The target is DUF6124 family protein from Pseudomonas, and the binder is a nanobody.

Target sequence: MKKIVPDPPASTPTPAPGTSLISFEDQLNHVSELLGCANATAYECGDNLCGEQRALAMATTHLIAQAQGVIDLMIDHLPPMPER
Starting nanobody: QVQLVESGGGLVQPGGSLRLSCAASGSDFSINTVGWYRQAPGKQRELVAHITSYDTTIYADSVKGRFTISRDNAKNTVYLQMNSLKPEDTAVYYCNEGGVIYRNGRRYYPGGYTSWGQGTQVTVSS

The two are predicted to dock like this:
């Protein structure tokens, strides 16, 4: 008995640079970039402050670092990239 | 190793324009966030603008509408067009690049870690 197996799609196409197609991994990377920018901004803000205001800004940088850790974990668990 | 070189600073009168350039070797700006920061004498370094690899831009309120950040991936260069310059824009301008690492063929953006250039002086005065 033969299984009816459709041909697999051709090897994963490599989009041209600048193509607007965004993969799930690309979306995670974009979030990570945004978090890095937010962290740098919050750190520069807190560096100008003292007391309670500084503590709030630095707490914000710690929360951002935790969010980045979650994103990194999600990237770690992505399925292997198809061969190009 | 990654090296960033800022250029285009100088002395300009109020209301004038300058374009700063940030060129990199050893890294690929098309996949990374690039930012411009500035530090005036006696002040802390502050964000001016950044651009992500998806061309998302953010500007400090003090420069919004006057400054434009842009990317030329063919030249691996990021620009900061500064128009309507004011004396309070006087500072050393630094570009930086976010950290990017590769592990198992995947990109990660660890945050907090940046490559900085040496800076370029912008002076706005009569």

Every structure and every verdict on binding here is computed, resting on the score of a modelled interface, and nothing was measured in a lab.

## Mutant 1: R106→W

Replacing R106 with tryptophan made the nanobody much less likely to bind, by the model, so the starting design stayed the best so far. R106 is in CDR3. Its side chain hydrogen-bonded to the target's backbone at I75, L78 and P79, and lay against E25, I75 and L78. The mutant could not be placed with confidence, so W106's own contacts are unknown. A likely reason is that tryptophan has no positive charge and far less capacity for hydrogen bonds.

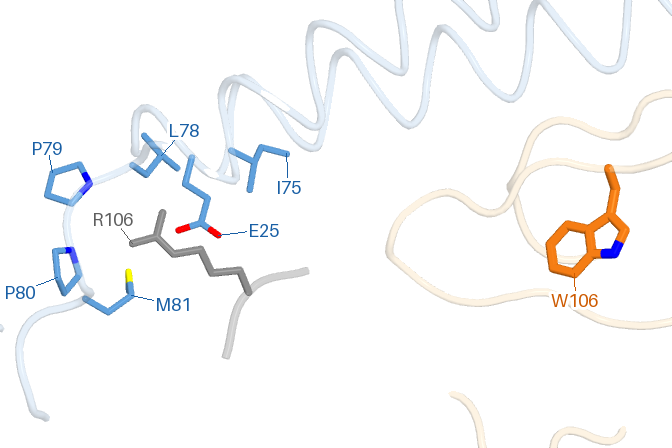
R106→W laid onto the earlier design's pose, with target residues E25, I75, L78, P79, P80 and M81; the old side chain is gray, the new one orange and the target blue. In every panel, a dashed line is a polar contact in that particular model; the text goes by what most predictions agree on, which may be fewer bonds.

## Mutant 2: R103→D

This replacement, also in CDR3, left the design less likely to bind, by the model, and it was dropped. R103 had formed a salt bridge with the target's D76. The modelled position of D103 was too uncertain to read contacts from, but the chemistry suggests a reason: aspartate puts a negative charge where the target already has one, so attraction probably became repulsion.

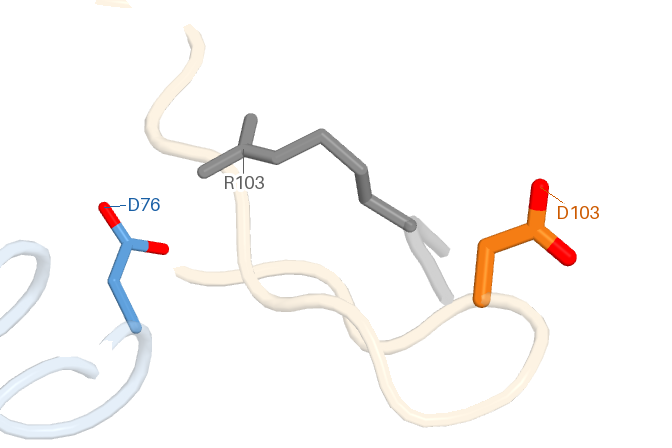
R103→D laid onto the earlier design's pose, with target residue D76.

## Mutant 3: Y54→F + Y108→F

With both replacements, the design was much less likely to bind, by the model, and the starting design was kept. Y54, in CDR2, hydrogen-bonded through its side chain to the backbone of the target's D26 and lay against H30. Y108, in CDR3, touched D72, I75 and D76 and hydrogen-bonded to D76. Phenylalanine keeps the ring but not the hydroxyl, so losing polar contacts may explain the drop. The pair cannot show which position mattered more, and no reliable pose was available to help.

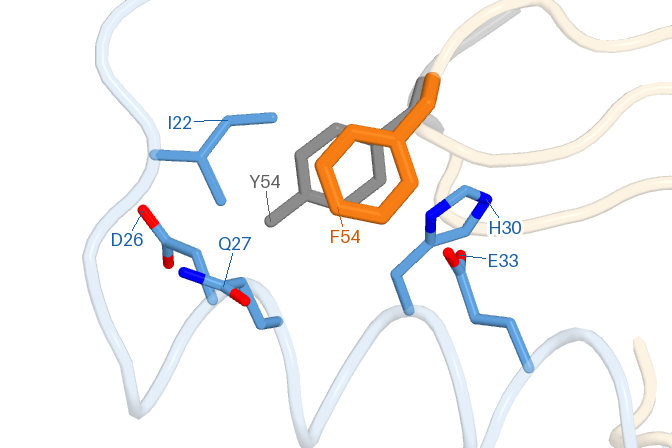
Y54→F laid onto the earlier design's pose, with target residues I22, D26, Q27, H30 and E33.

## Mutant 4: N32→K + Y108→S

By the model, this pair was also much less likely to bind, and neither replacement was kept. N32, in CDR1, had only grazed the target's E33, whereas Y108 had its broad contact with D72, I75 and D76. Serine is far smaller than tyrosine, so lost contact area at 108 is a plausible cause. Still, the two changes were made together and the new pose was unreliable, so lysine's share is unknown.

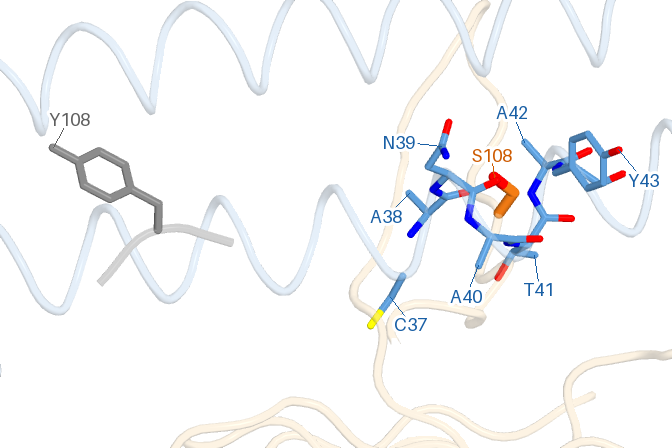
Y108→S laid onto the earlier design's pose, with target residues C37, A38, N39, A40, T41, A42 and Y43.

## Mutant 5: S53→A + Y54→R

These two CDR2 replacements made binding much less likely, by the model, and the starting design remained in place. S53 had hydrogen-bonded to the target's E33 through both its backbone and its side chain, and Y54 had contacted D26 and H30. Alanine cannot make the side-chain bond, and arginine has no aromatic ring. Either loss might have hurt; with no dependable pose, this mutant alone could not separate them.

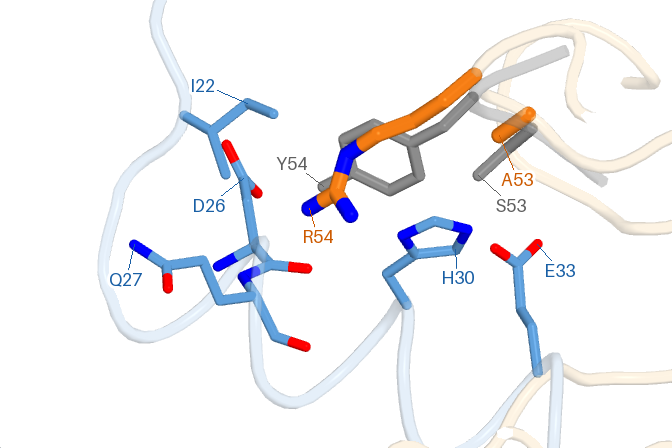
S53→A and Y54→R laid onto the earlier design's pose, with target residues I22, D26, Q27, H30 and E33.

## Mutant 6: T33→Y + Y108→W

The model rated this mutant less likely to bind, so it was set aside. T33, in CDR1, hydrogen-bonded to the target's E33 through backbone and side chain, and sat against C37. Y108 was the CDR3 tyrosine bonded to D76. Both newcomers are larger than the residues they replaced, so crowding is a possible reason, but the pose was too uncertain to confirm it or to divide the blame.

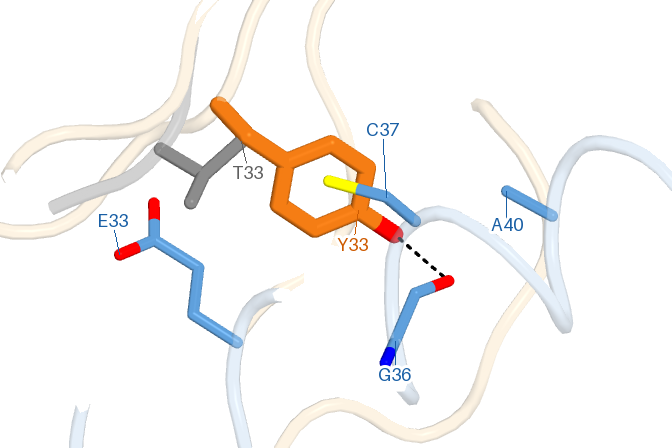
T33→Y, with target residues E33, G36, C37 and A40.

## Mutant 7: Y54→R

On its own, this replacement made the design much less likely to bind, by the model, and it was not carried forward. It was therefore enough to cause a large drop without S53→A, whose own effect stayed unresolved. Arginine's charge might have been expected to suit nearby D26, but that evidently did not compensate. The loss of the aromatic ring beside H30 is a reasonable inference, though no trustworthy pose was available to test it.

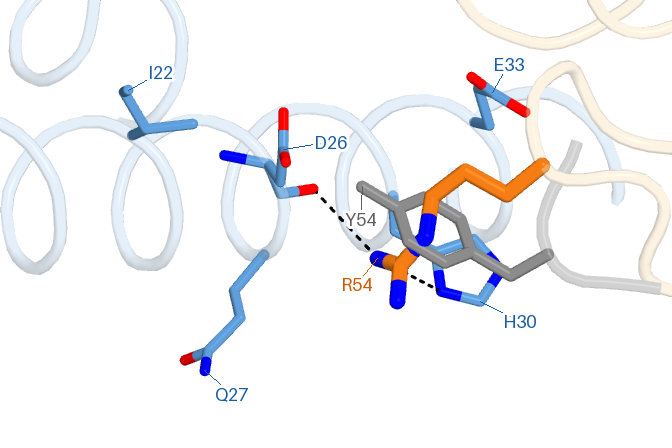
Y54→R, with target residues I22, D26, Q27, H30 and E33.

## Mutant 8: G98→L

This mutant was more likely to bind, by the model, and became the best design so far. G98, in CDR3, had made no lasting contact with the target. L98 rested against G36 and C37, and elsewhere in CDR3 Y113 now touched A40 and E44. Y108 lost its packing against D76. The probable benefit is that leucine supplied a nonpolar side chain where glycine had none.

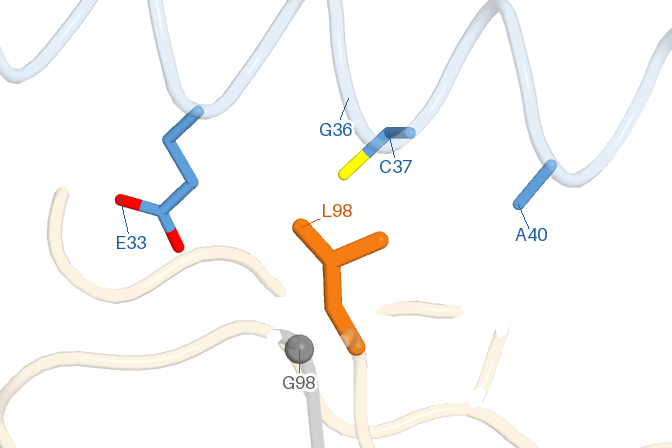
G98→L, with target residues E33, G36, C37 and A40.

## Mutant 9: N32→I

Measured against the L98 design, this CDR1 replacement was less likely to bind, by the model, and was rejected. Both N32 and I32 made only slight contact with the target's E33. The visible losses were elsewhere: the backbone hydrogen bond from T33 to E33, the one from Y109 to Q68, and Y37's contact with E44. Y54 gained contact with N29. Perhaps a greasy side chain simply suits the neighborhood of charged E33 poorly.

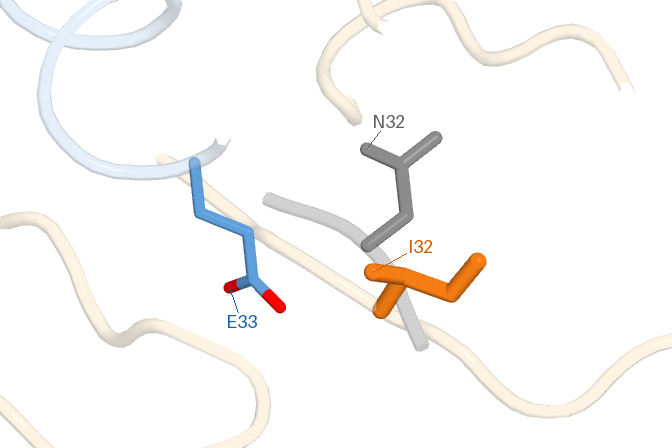
N32→I, with target residue E33.

## Mutant 10: L98→T + R103→Y

Together these CDR3 replacements made binding less likely, by the model, and the L98 design was retained. T98 only brushed G36, C37 and A40, where L98 had sat firmly against G36 and C37. R103, by then just grazing D76, gave way to a tyrosine with no lasting contact. Y113 also lost E44, while Y108 regained packing on D76. Threonine's smaller, more polar side chain may have filled the space less well, but the effects of the two changes remain tangled.

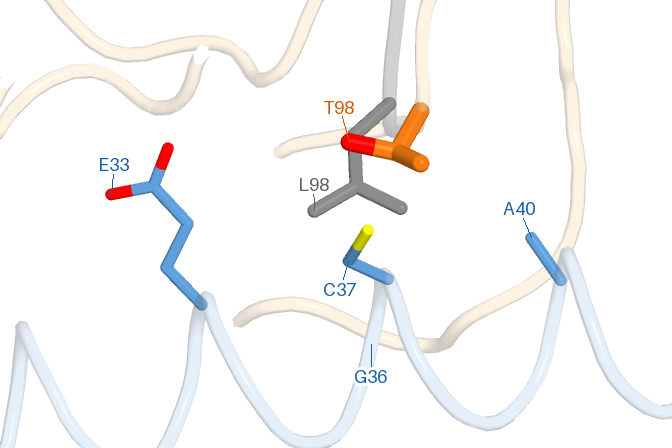
L98→T, with target residues E33, G36, C37 and A40.

## Mutant 11: T33→H

Histidine at this CDR1 position left the design less likely to bind, by the model, so T33 stayed. H33 still touched the target's E33 and C37, but both of T33's hydrogen bonds to E33 were gone. Y109's backbone bond to Q68 and Y113's contact with E44 also disappeared, while R107 gained contact with N29. The likely lesson is that touching E33 did not make up for the lost hydrogen bonds.

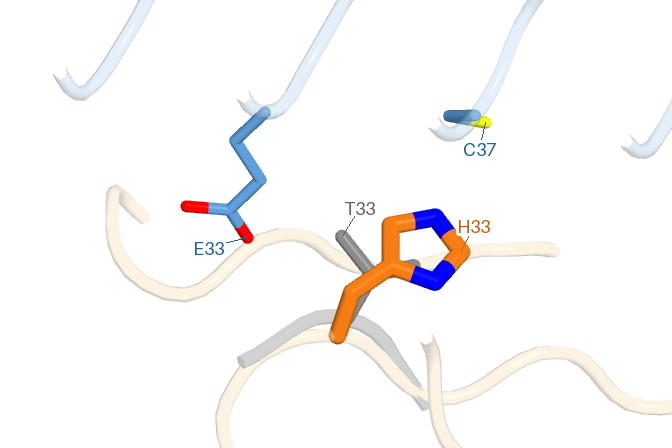
T33→H, with target residues E33 and C37.

## Mutant 12: Y54→F + G112→Y

This pair was more likely to bind, by the model, and became the best design so far. In CDR2, F54 gave up the hydrogen bond to D26's backbone but spread over the target's H30, E33 and L34. In CDR3, Y112 only grazed A40, while neighboring G111 gained backbone hydrogen bonds to N39 and A40. The broader contact of F54's nonpolar ring may have helped, though the gain cannot be assigned to either replacement alone.

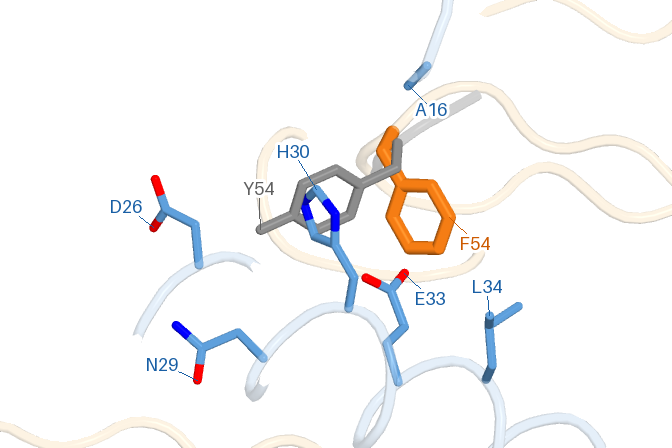
Y54→F, with target residues A16, D26, N29, H30, E33 and L34.

## Mutant 13: S53→I

Isoleucine here made the design much less likely to bind, by the model, and S53 was kept. The CDR2 residue's backbone still hydrogen-bonded to the target's E33, but its side-chain bond was lost. F54 moved off E33 and L34 onto N29, and T33 traded C37 for E33. The simplest inference is that a bulky nonpolar side chain cannot replace serine's polar link to a charged residue.

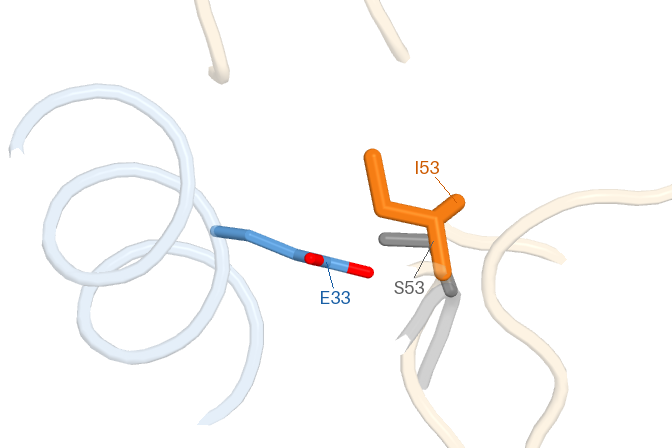
S53→I, with target residue E33.

## Mutant 14: R107→K

The model found this CDR3 mutant less likely to bind, and the replacement was discarded. R107 had rested against the target's N29; K107 only skimmed N29 and I75. The backbone hydrogen bond from Y109 to S32 was lost as well. Since lysine keeps the positive charge, charge alone was probably not what made arginine useful here.

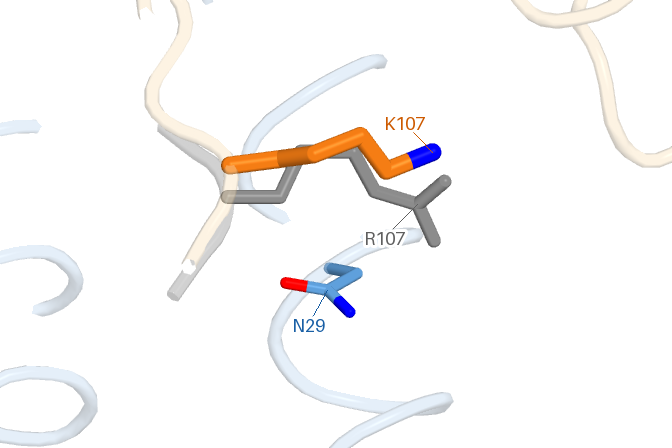
R107→K, with target residue N29.

## Mutant 15: T52→V

A small change in size brought a large drop: this CDR2 mutant was much less likely to bind, by the model, and T52 stayed. T52 had lightly touched the target's E33, L34 and C37, whereas V52 pressed on E33. F54 lost E33 and L34, and Y109 lost its backbone bond to S32. New hydrogen bonds from Y37 to T41 and from S53 to H30 did not compensate. Nonpolar valine against charged E33 was probably a poor match.

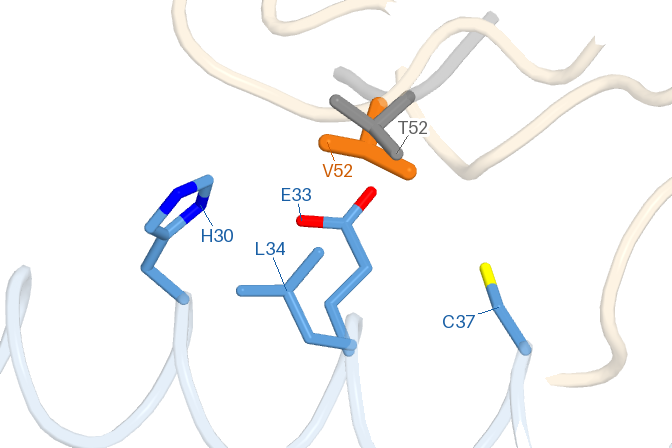
T52→V, with target residues H30, E33, L34 and C37.

## Mutant 16: T52→M

Methionine at the same position was about as likely to bind, by the model, so the best design so far was left unchanged. M52 made firmer contact with L34 and C37 than T52 had. Unlike valine, it settled on less polar neighbors rather than on E33, which may be why it was tolerated. Why the extra contact brought no gain is not clear from the model.

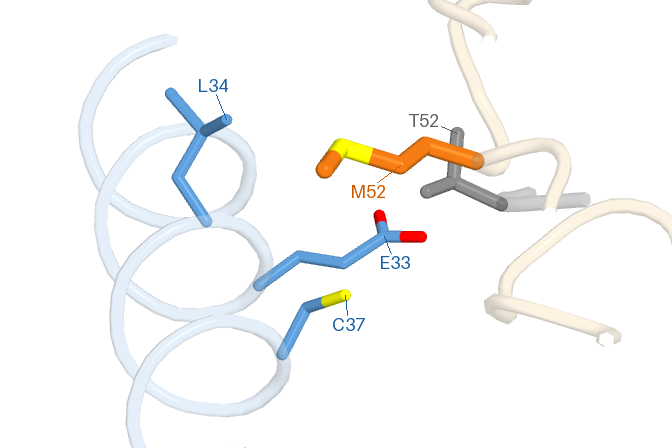
T52→M, with target residues E33, L34 and C37.

## Mutant 17: Y108→L

With leucine at 108 in CDR3, the design was less likely to bind, by the model, and the tyrosine was retained. L108 still covered the target's D72 and I75, but the hydrogen bond to D76 was gone, and F54 lost its contact with E33. Leucine has no hydroxyl, so the missing polar contact is the likeliest cause.

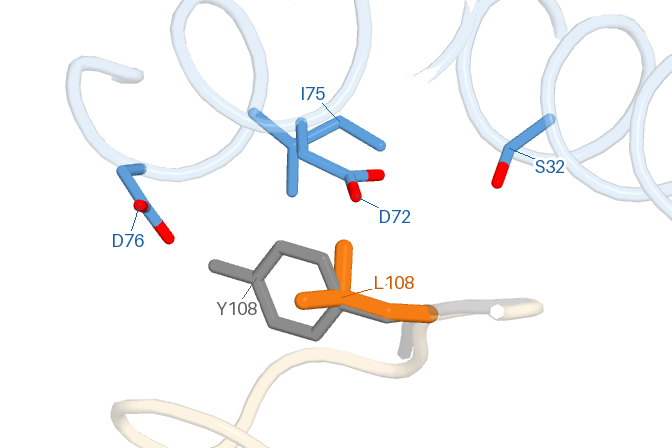
Y108→L, with target residues S32, D72, I75 and D76.

## Mutant 18: L98→N + G111→S

This CDR3 pair was much less likely to bind, by the model, and was not adopted. N98 only grazed G36, losing C37. S111 kept its backbone bond to N39 and added a side-chain bond to Q68, but lost the backbone pairing with A40. F54 left E33 and L34 for D26, and Y109 lost its bond to S32. Polar asparagine probably suited the G36 and C37 patch less well than leucine, though serine's part cannot be separated.

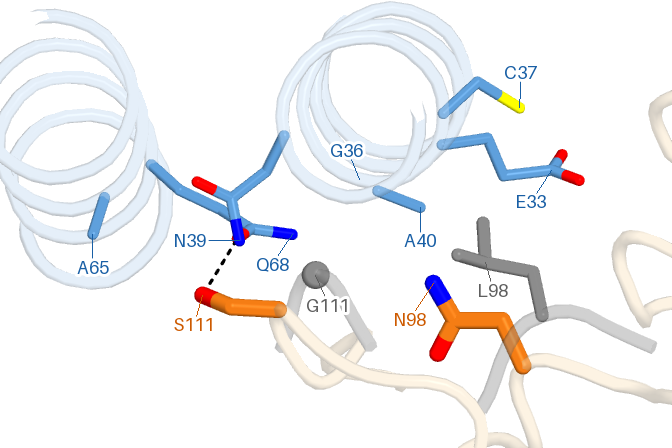
L98→N and G111→S, with target residues E33, G36, C37, N39, A40, A65 and Q68.

## Mutant 19: F54→Y + Y109→P

By the model, this mutant was much less likely to bind, and both replacements were dropped. Y54 hydrogen-bonded to D26 and touched N29, H30 and E33, but lost L34. P109, in CDR3, kept neither of Y109's backbone bonds, to S32 and Q68, and touched only Q68. R106 also lost its contacts with L78 and P79. Proline's restricted backbone is a plausible culprit, but the pairing leaves Y54's effect open.

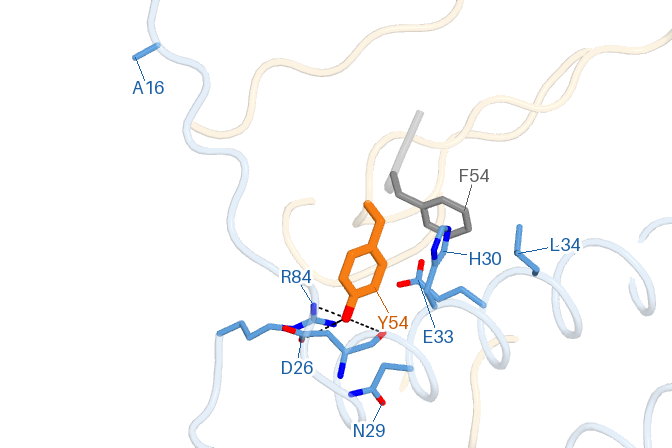
F54→Y, with target residues A16, D26, N29, H30, E33 and L34, and R84.

## The overall best

The best design overall was mutant 12, which carries G98→L, Y54→F and G112→Y. By the model it is much more likely to bind than the starting nanobody, though confidence in its predicted interface is only moderate.

Final nanobody: QVQLVESGGGLVQPGGSLRLSCAASGSDFSINTVGWYRQAPGKQRELVAHITSFDTTIYADSVKGRFTISRDNAKNTVYLQMNSLKPEDTAVYYCNELGVIYRNGRRYYPGYYTSWGQGTQVTVSS

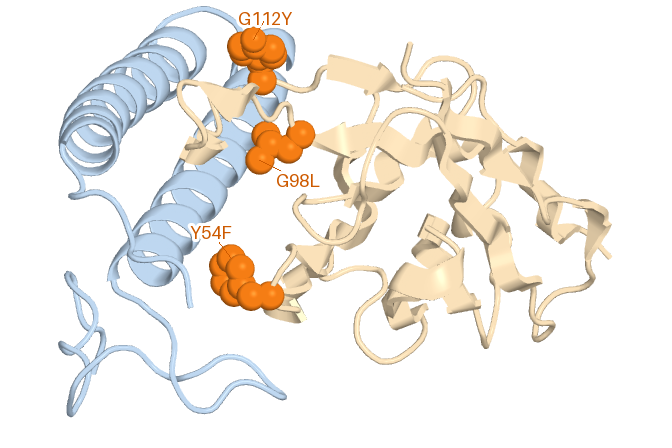
The whole final complex, with the target pale blue, the binder pale orange and the side chains that differ from the start shown as orange spheres.

## What this target wants from a binder

The predictions favor small, polar residues facing the target's E33: T33 and S53, which both hydrogen-bond to it. Histidine at 33 and isoleucine at 53 each lost on their own. Position 52 accepted threonine or methionine, but not valine.

Beside H30, an aromatic residue at 54 looks best. Arginine failed alone, while the choice between phenylalanine and tyrosine is unsettled because each was tested only in pairs. At 98, leucine's nonpolar contact with G36 and C37 beat glycine; threonine and asparagine also did worse, but alongside other changes.

Around D72, I75 and D76, the predictions favor Y108, which offers both contact area and a hydrogen bond. Leucine kept much of the contact and still lost. Arginine is favored at 103, near D76, where aspartate failed, and at 106, where it reaches the backbone at L78 and P79. R107 also outperformed lysine.

The things to avoid are negative charge facing D76, nonpolar side chains pressed against E33 from positions 52 or 53, and, more tentatively, changes that disturb the backbone bonds of Y109 and G111, since those were tested only in pairs. The value of Y112 itself also remains open.